# A nanobody against a tick MD-2-related lipid-recognition protein

The target is an MD-2-related lipid-recognition domain-containing protein from ticks of the subfamily Rhipicephalinae. The site spans several β-strands, a neighboring loop and the N-terminal segment.

Target sequence: MTGEQDPTVQVTNVTIRNAKLGEKMTIDTAFKITEPLDADPVLYVSFARPDGTELQCPDYISHCELKLCEGTKIDELQLSREWHNKCPILAGDYTTHVSVRLLDMKSSEEFIGNGSVVVTFNIGNGGEIVDWVYFTVYVEE

Starting nanobody (VHH, 115 residues): QLQLVESGGGLVQAGGSMRLSCAASRNNTYFARGWHRQAPGKQRELVAKINLYGTKYADSVKGRFTISRDNTKNTVYLQMNSLKVEDTAVYYCAAEDLETGEDYWGQGTQVTVSS

In silico complex, binder last:
């Protein structure tokens, strides 16, 4: 939100590539962490339409819950590359790379609607959400 | 256009409690809502924010203030307990347009904590 002081997570850049049904979409995020994350941190990914309607997590995205440390799934290992999949995640500047395959099927079309989806990255630490960032993805059919 | 209306402010003694309300004219902003405050001569600061998954509080209010929402009334609340003189400020509710990132603000409500 505008006017926020001292955010725990600050996104400085988002680059989305290949946001098309039937394709492998990639999301590259540059961000700053202002306080160490060391209590079993987790990324929760949530989806909504621009009107605020909450959408269910697609089955093909790792259940929308990604361990930031000590994860064993491929997408968790890819996400945590810059801190070597180990805690603590120190305060500093980081980049992440996330890949999501967008299946060209009826359920994906109903999820995406007219192509605009708001994606929120919710950062958990110690069993609590400590901050979040969001961005809009435009998905082509 | 989204409109936000704060209510519930006023005068309260230190150690007291007060609840602020923020009604929105549309239902599409509930997971990107927050409360900010501005004391005289100071910059506006985040007090609390809420989305579908959780809440975040400024360190100065953590444990004393609680943000919550009632989706049926398009309303977000700030419950303020154990109030201190330094909590005196104009309190603003805020929402972001999820598509554009554009911020919407209420008119503000004065909270005055007397010792």
């Amino acid at each position: 939100m505008t006017g926020e002081q001292d955010p725990t997570v600050q996104v400085t850049n988002v680059t989305i590539r290949n946001a098309k049904l039937g394709e492998k979409m990639t999301i590259d995020t540059a961000f700053k962490i202002t306080e160490p994350l060391d209590a079993d941190p987790v990324l929760y990914v949530s989806f909504a339409r621009p009107d605020g309607t909450e959408l269910q997590c697609p089955d093909y995205i790792s259940h929308c819950e990604l361990k930031l440390c000590e994860g064993t799934k491929i997408d968790e290992l890819q996400l945590s590359r810059e801190w070597h999949n180990k805690c603590p995640i120190l305060a500093g500047d980081y980049t992440t790379h996330v890949s999501v395959r967008l299946l060209d099927m009826k359920s994906s079309e109903e999820f995406i609607g007219n192509g605009s989806v708001v994606v929120t990255f919710n950062i958990g630490n110690g069993g609590e959400i400590v901050d979040w960032v969001y961005f809009t993805v435009y998905v082509e059919e | 256009q989204l409109q936000l209306v704060e209510s519930g402010g006023g005068l309260v003694q230190a150690g007291g409690s007060m609840r602020l309300s923020c009604a929105a004219s549309r239902n599409n902003t509930y997971f990107a809502r927050g409360w900010h405050r501005q004391a005289p001569g100071k910059q506006r600061e985040l007090v609390a924010k809420i989305n579908l998954y959780g809440t975040k509080y400024a360190d100065s209010v953590k444990g004393r203030f609680t943000i919550s929402r009632d989706n049926t009334k398009n309303t977000v609340y700030l419950q303020m307990n154990s109030l201190k003189v330094e909590d005196t400020a104009v309190y603003y509710c805020a929402a972001e347009d999820l598509e554009t990132g554009e911020d919407y603000w209420g008119q503000g409500t004065q909270v005055t904590v007397s010792s």

All structures and binding effects here are computed rather than measured, and may be mistaken. Residues are numbered sequentially along each chain, not by an antibody scheme. Each round is compared with the current lead, the best design so far.

## Round 1: A32F

Ala32, in the binder's CDR1, only grazes target Met1. Replacing it with phenylalanine is predicted to stabilize the complex, and the variant becomes the current lead. The ring finds no consistent target partner in this model, so the contacts leave the gain unexplained.

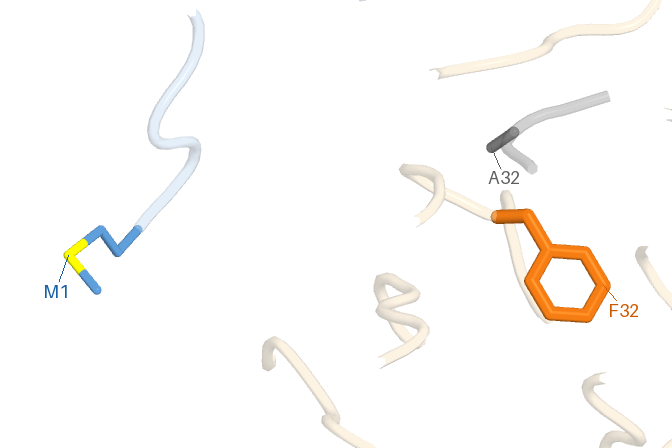
A32F near target Met1, with the old side chain gray, the new one orange and the target blue. The close-ups each come from a single predicted structure, whose polar contacts are dashed; a bond that most other predictions lack is treated as absent in the text.

## Round 2: Y53F/K56L

In CDR2, binder Tyr53 rests against target Ser46 and Asn122 and hydrogen-bonds to Glu54. Binder Lys56 forms salt bridges with target Glu4 and Asp131 and a hydrogen bond with Thr8. The predicted effect is negative, and the pair is dropped.

Phe53 meets target Tyr44, Asn122 and Ile129, while Leu56 touches only target Val130. Leucine cannot pair with the two carboxylates, a likely cost, although the missing tyrosine hydroxyl may also count.

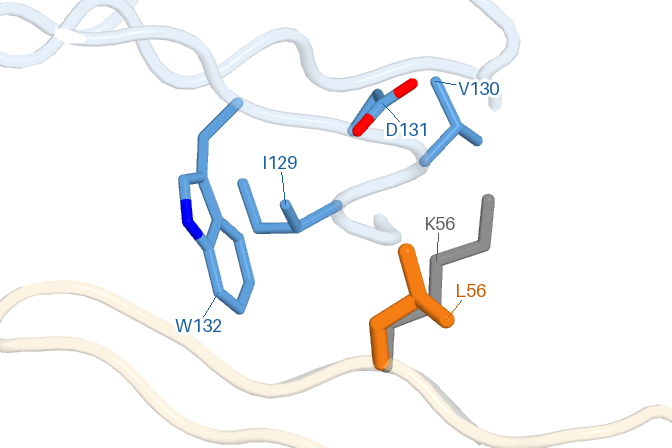
K56L, overlaid on the new pose, beside target Val130 and Asp131.

## Round 3: T29G/D103E

Binder Thr29 in CDR1 brushes target Pro50 and Asp51, and binder Asp103 in CDR3 scarcely reaches target Met1. Together the mutations are predicted to stabilize the complex, and both are kept.

Glu103 lies against target Thr2 and hydrogen-bonds to it, perhaps thanks to its extra methylene, while Gly29 stays peripheral. Binder His36 also gains contact with target Met1, and binder Glu99 a hydrogen bond to target Ser116. Neither mutation can be credited alone.

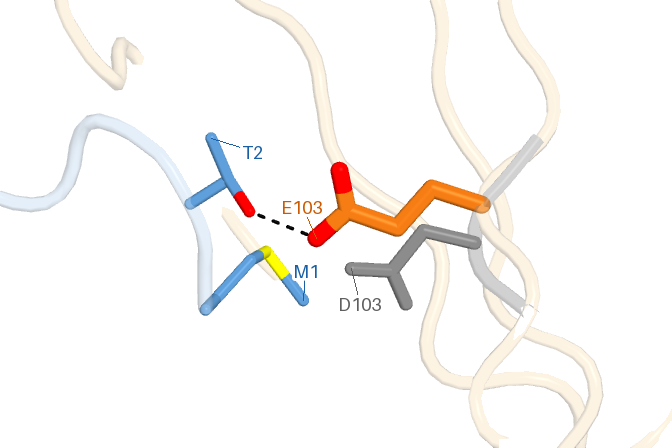
D103E beside target Met1 and Thr2.

## Round 4: G29N

Binder Gly29 skims target Asp51 and Gly52. Asparagine here is predicted to destabilize the complex, so glycine stays.

Asn29 hardly engages the target, and three binder contacts disappear: His36 with target Met1, Lys49's packing against target Glu4, and Glu99's bond to target Ser116. The cost may therefore be indirect.

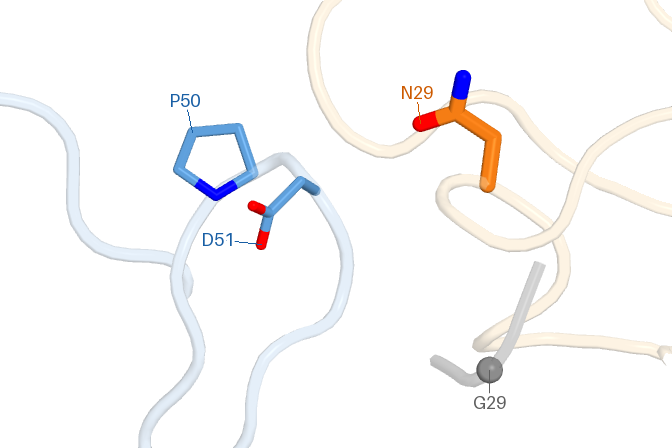
G29N, overlaid on the new pose, near target Pro50 and Asp51.

## Round 5: Y30D/T55V

Binder Tyr30 in CDR1 leans on target Gly52, while binder Thr55 in CDR2 just reaches target Ile129 and Trp132. Predicted stability is essentially unchanged, and the current lead stands.

Asp30 has no lasting contact, Val55 remains marginal, and binder Gln43 gains a hydrogen bond to target Gln5. The tyrosine's contact appears dispensable.

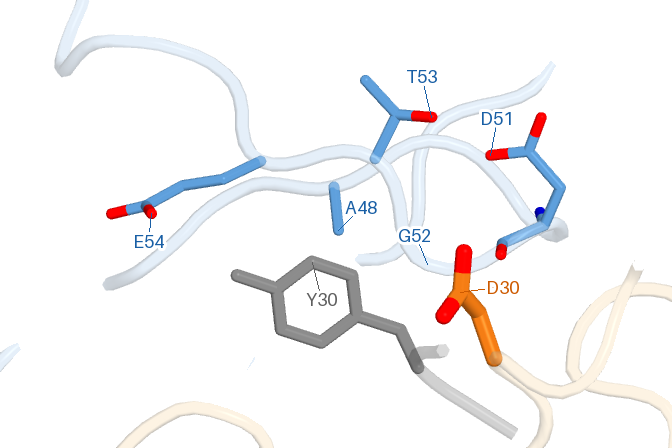
Y30D near target Asp51, Gly52 and Glu54.

## Round 6: L52Y

Binder Leu52 in CDR2 sits against target Glu54. With tyrosine, the predicted effect is negative, and leucine is retained.

Tyr52 contacts target Gly52 and hydrogen-bonds to its backbone, but binder Tyr53, Leu98 and Glu99 lose their hydrogen bonds to target Glu54, Thr136 and Ser116, respectively. Accommodating the larger ring may cost more than its new bond returns.

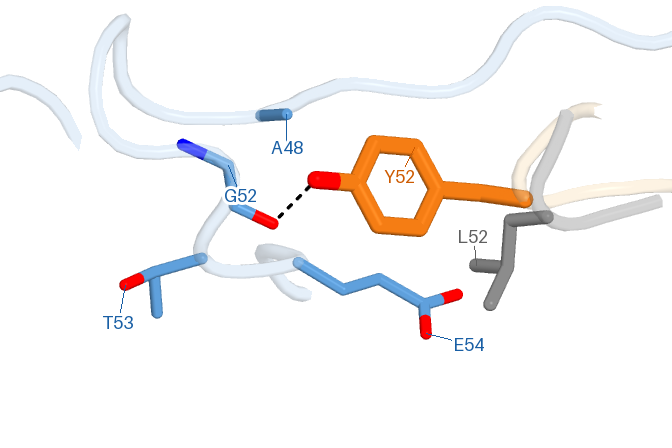
L52Y beside target Gly52 and Glu54.

## Round 7: R33M/L98V

Binder Arg33 in CDR1 grazes target Met1. In CDR3, binder Leu98 lies against target Val118 and Tyr134, its backbone hydrogen-bonded to Thr136. The pair is predicted to stabilize the complex and joins the current lead.

Val98 preserves those contacts and adds target Pro50, although binder Glu99 loses its bond to target Ser116. Met33 remains peripheral. A compact, branched side chain may suit this nonpolar patch, but removing the arginine could also contribute.

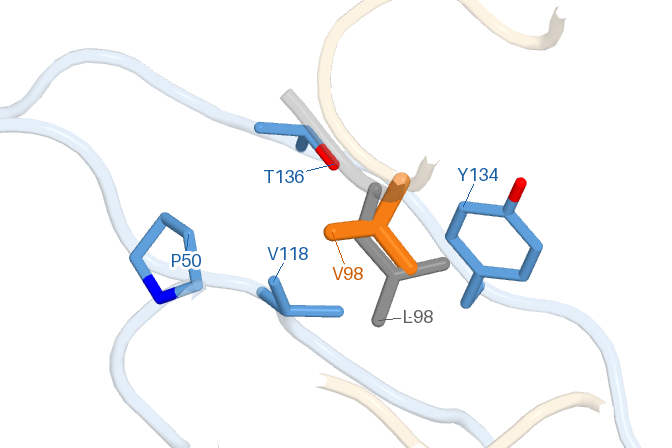
L98V among target Pro50, Val118, Tyr134 and Thr136.

## Round 8: G29I/Y30L

Binder Gly29 lies at the fringe of target Pro50, Asp51 and Gly52, and binder Tyr30 now has no regular partner. The predicted effect is neutral, and neither mutation is kept. Neither new side chain holds a target contact, suggesting that hydrophobic bulk offers little without a surface to cover.

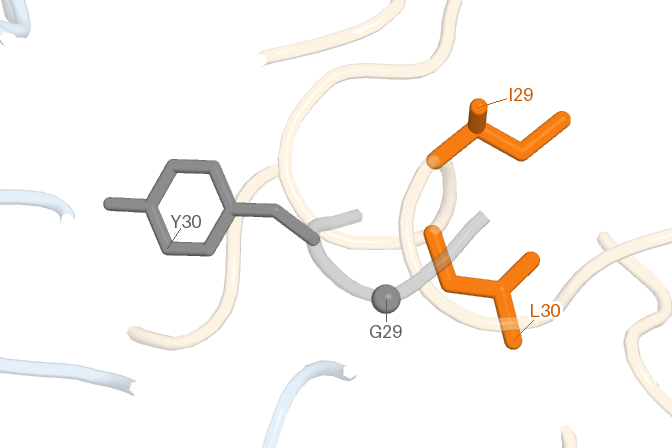
G29I/Y30L, overlaid on the new pose, with no target residue close enough to draw.

## Round 9: Y53R/G54A

Binder Tyr53 contacts target Ser46 and Asn122, while its neighbor Gly54 only brushes target Ile129 and Trp132. The predicted effect is positive, and both mutations carry forward.

Arg53 retains the Ser46 contact, and Ala54 settles against Ile129 and Trp132. Binder Gly29 gains a backbone-to-backbone hydrogen bond with target Pro50, and binder Leu52 a contact with target Glu54. Alanine's methyl plausibly fills a small hydrophobic gap, though its share cannot be separated from arginine's.

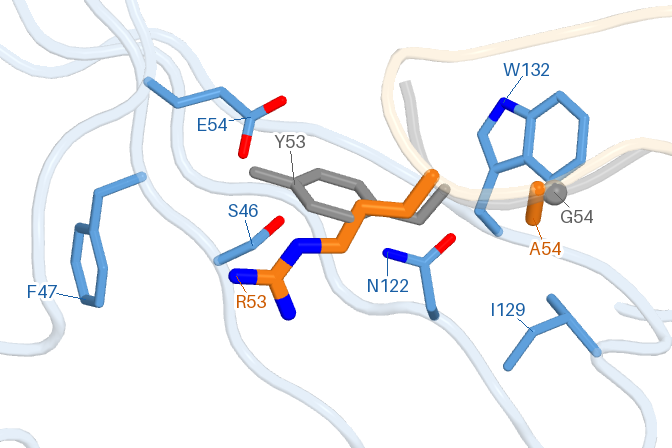
Y53R/G54A with target Ser46, Asn122, Ile129 and Trp132.

## Round 10: N51F/T55F

In CDR2, binder Asn51 hydrogen-bonds to target Asn122 and rests on Trp132; binder Thr55 lightly touches target Ile129 and Trp132. Two phenylalanines are predicted to destabilize the complex greatly and are discarded.

No reliable binding arrangement emerges, so new contacts cannot be assigned. Loss of the asparagine's hydrogen bond and crowding by either ring are possible causes.

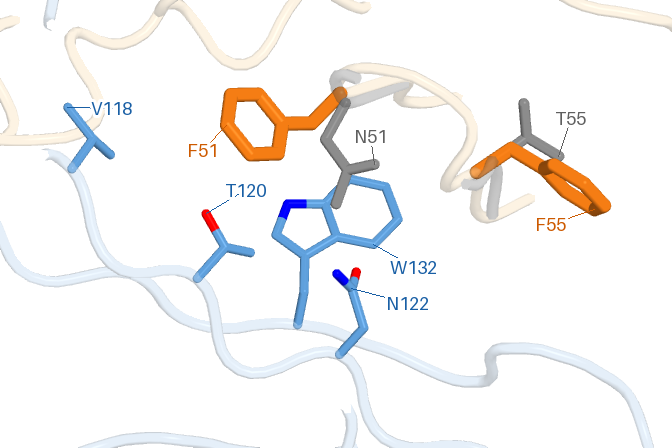
N51F/T55F, placed on the earlier pose, near target Asn122 and Trp132.

## Round 11: G29M/F32M

Binder Gly29 shares its backbone bond with target Pro50, and binder Phe32 by now covers target Val118, Thr120, Trp132 and Tyr134. Two methionines leave predicted stability about level, and the current lead remains.

Met29 only skims the target loop, and Met32 retains just Tyr134. The contacts do not explain why these losses cost so little.

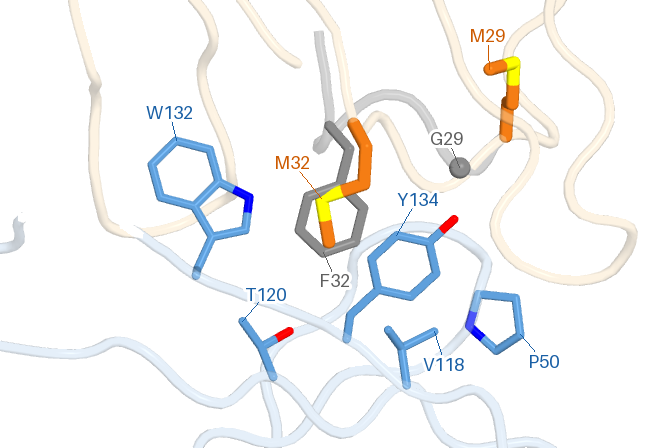
G29M/F32M with target Pro50, Val118, Trp132 and Tyr134.

## Round 12: K49Y/E99W

Binder Lys49 in CDR2 forms salt bridges with target Glu4 and Asp131 and lies along Trp132. Binder Glu99 in CDR3 touches target Pro50. The predicted effect is strongly negative, and the pair is rejected.

The variant cannot be placed on the target with confidence. Removing a positive charge from between two acids is a likely cause, though the bulky tryptophan may contribute.

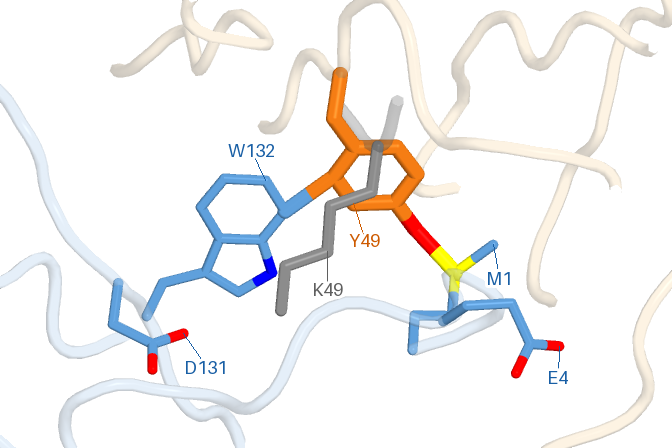
K49Y near target Glu4, Asp131 and Trp132.

## Round 13: K49P/K56E

Binder Lys49 and Lys56 each pair with target Glu4 and Asp131 and contact Trp132. Replacing both is predicted to destabilize the complex severely, so the lysines stay.

The modelled arrangement is too uncertain to yield contacts. Glutamate probably repels the target's acids, while proline removes a charge and may distort the binder's backbone.

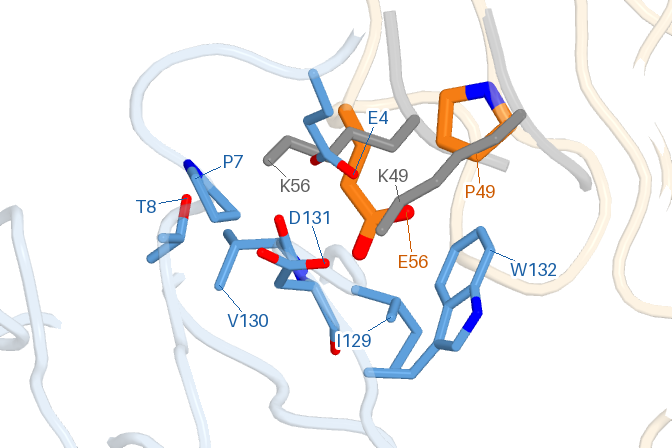
K49P/K56E, placed on the earlier pose, near target Glu4, Asp131 and Trp132.

## Round 14: F32Q/K56T

Binder Phe32 spans target Val118, Thr120, Trp132 and Tyr134, and binder Lys56 bridges target Glu4 and Asp131. Here the predicted effect is sharply negative, and neither mutation is adopted.

Gln32 keeps only Tyr134, and Thr56 touches only target Trp132. CDR1 contacts also shift: binder Tyr30 takes over the backbone bond to target Pro50, and binder Phe31 leaves target Gly52 and Val118. The lost salt bridges probably matter, perhaps compounded by a polar amide on a largely nonpolar surface.

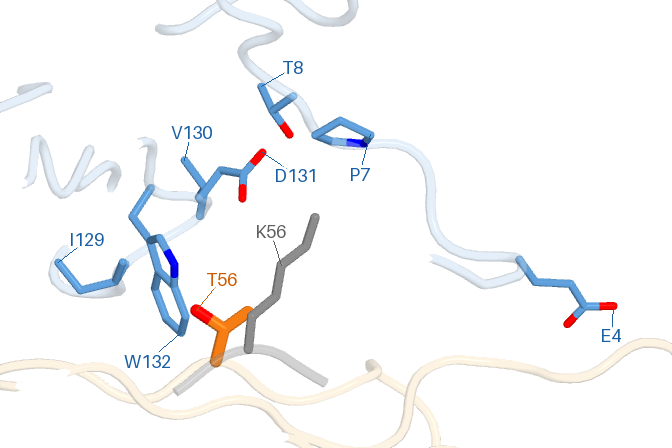
K56T near target Glu4, Asp131 and Trp132.

## Round 15: F32L/E103M

Binder Phe32 covers the same strand surface, while binder Glu103 now only grazes target Met1 and Thr2. The predicted effect is roughly neutral, leaving the current lead in place.

Leu32 contacts only target Tyr134, and Met103 lies against target Met1 and Thr2. Binder Lys56 and Glu96 gain hydrogen bonds to target Thr8 and Thr2, respectively, while backbone bonds to target Pro50 and Gly3 disappear. Gains and losses may cancel.

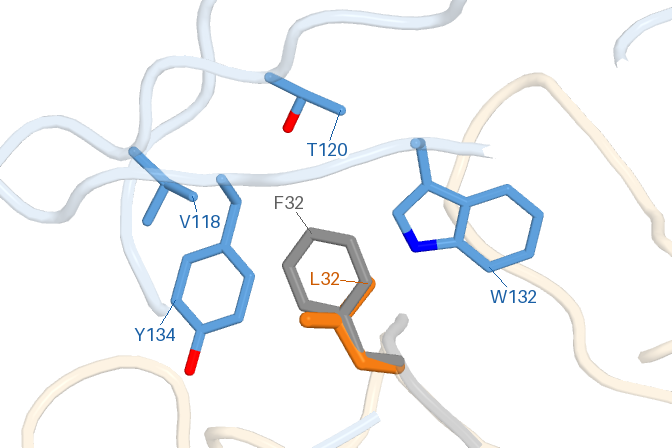
F32L beside target Val118, Thr120, Trp132 and Tyr134.

## The resulting design: T29G/A32F/R33M/Y53R/G54A/L98V/D103E

The best design is the lead from round 9. It is predicted to form a far more stable complex than the starting nanobody, and its interface is modelled with confidence.

Final sequence: QLQLVESGGGLVQAGGSMRLSCAASRNNGYFFMGWHRQAPGKQRELVAKINLRATKYADSVKGRFTISRDNTKNTVYLQMNSLKVEDTAVYYCAAEDVETGEEYWGQGTQVTVSS

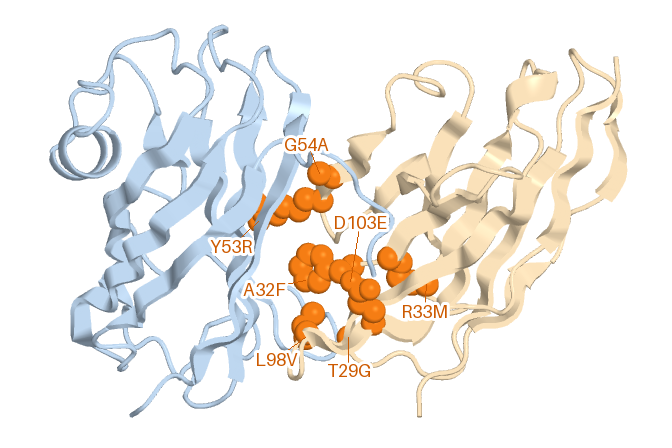
The final complex, with the target pale blue, the binder pale orange and the changed side chains as orange spheres.

## What this target wants

The predictions favor positive charge facing target Glu4 and Asp131, supplied by binder Lys49 and Lys56. Every variant lacking either lysine fares worse, although each carries two mutations. Nearby, they favor a small polar residue, binder Asn51, bonding to target Asn122.

On the target surface formed by Val118, Ile129, Trp132 and Tyr134, the favored binder residues are nonpolar: Phe32, a small Ala54 and a compact Val98. Only phenylalanine's benefit is isolated, and methionine or leucine can replace it in paired mutations with little predicted change.

The predictions argue against removing the lysines, introducing rings at binder positions 51 and 55 together, or placing tyrosine at 52 or asparagine at 29. Hydrophobic replacements at binder positions 29 and 30 appear tolerated but bring no predicted gain in the combinations tried.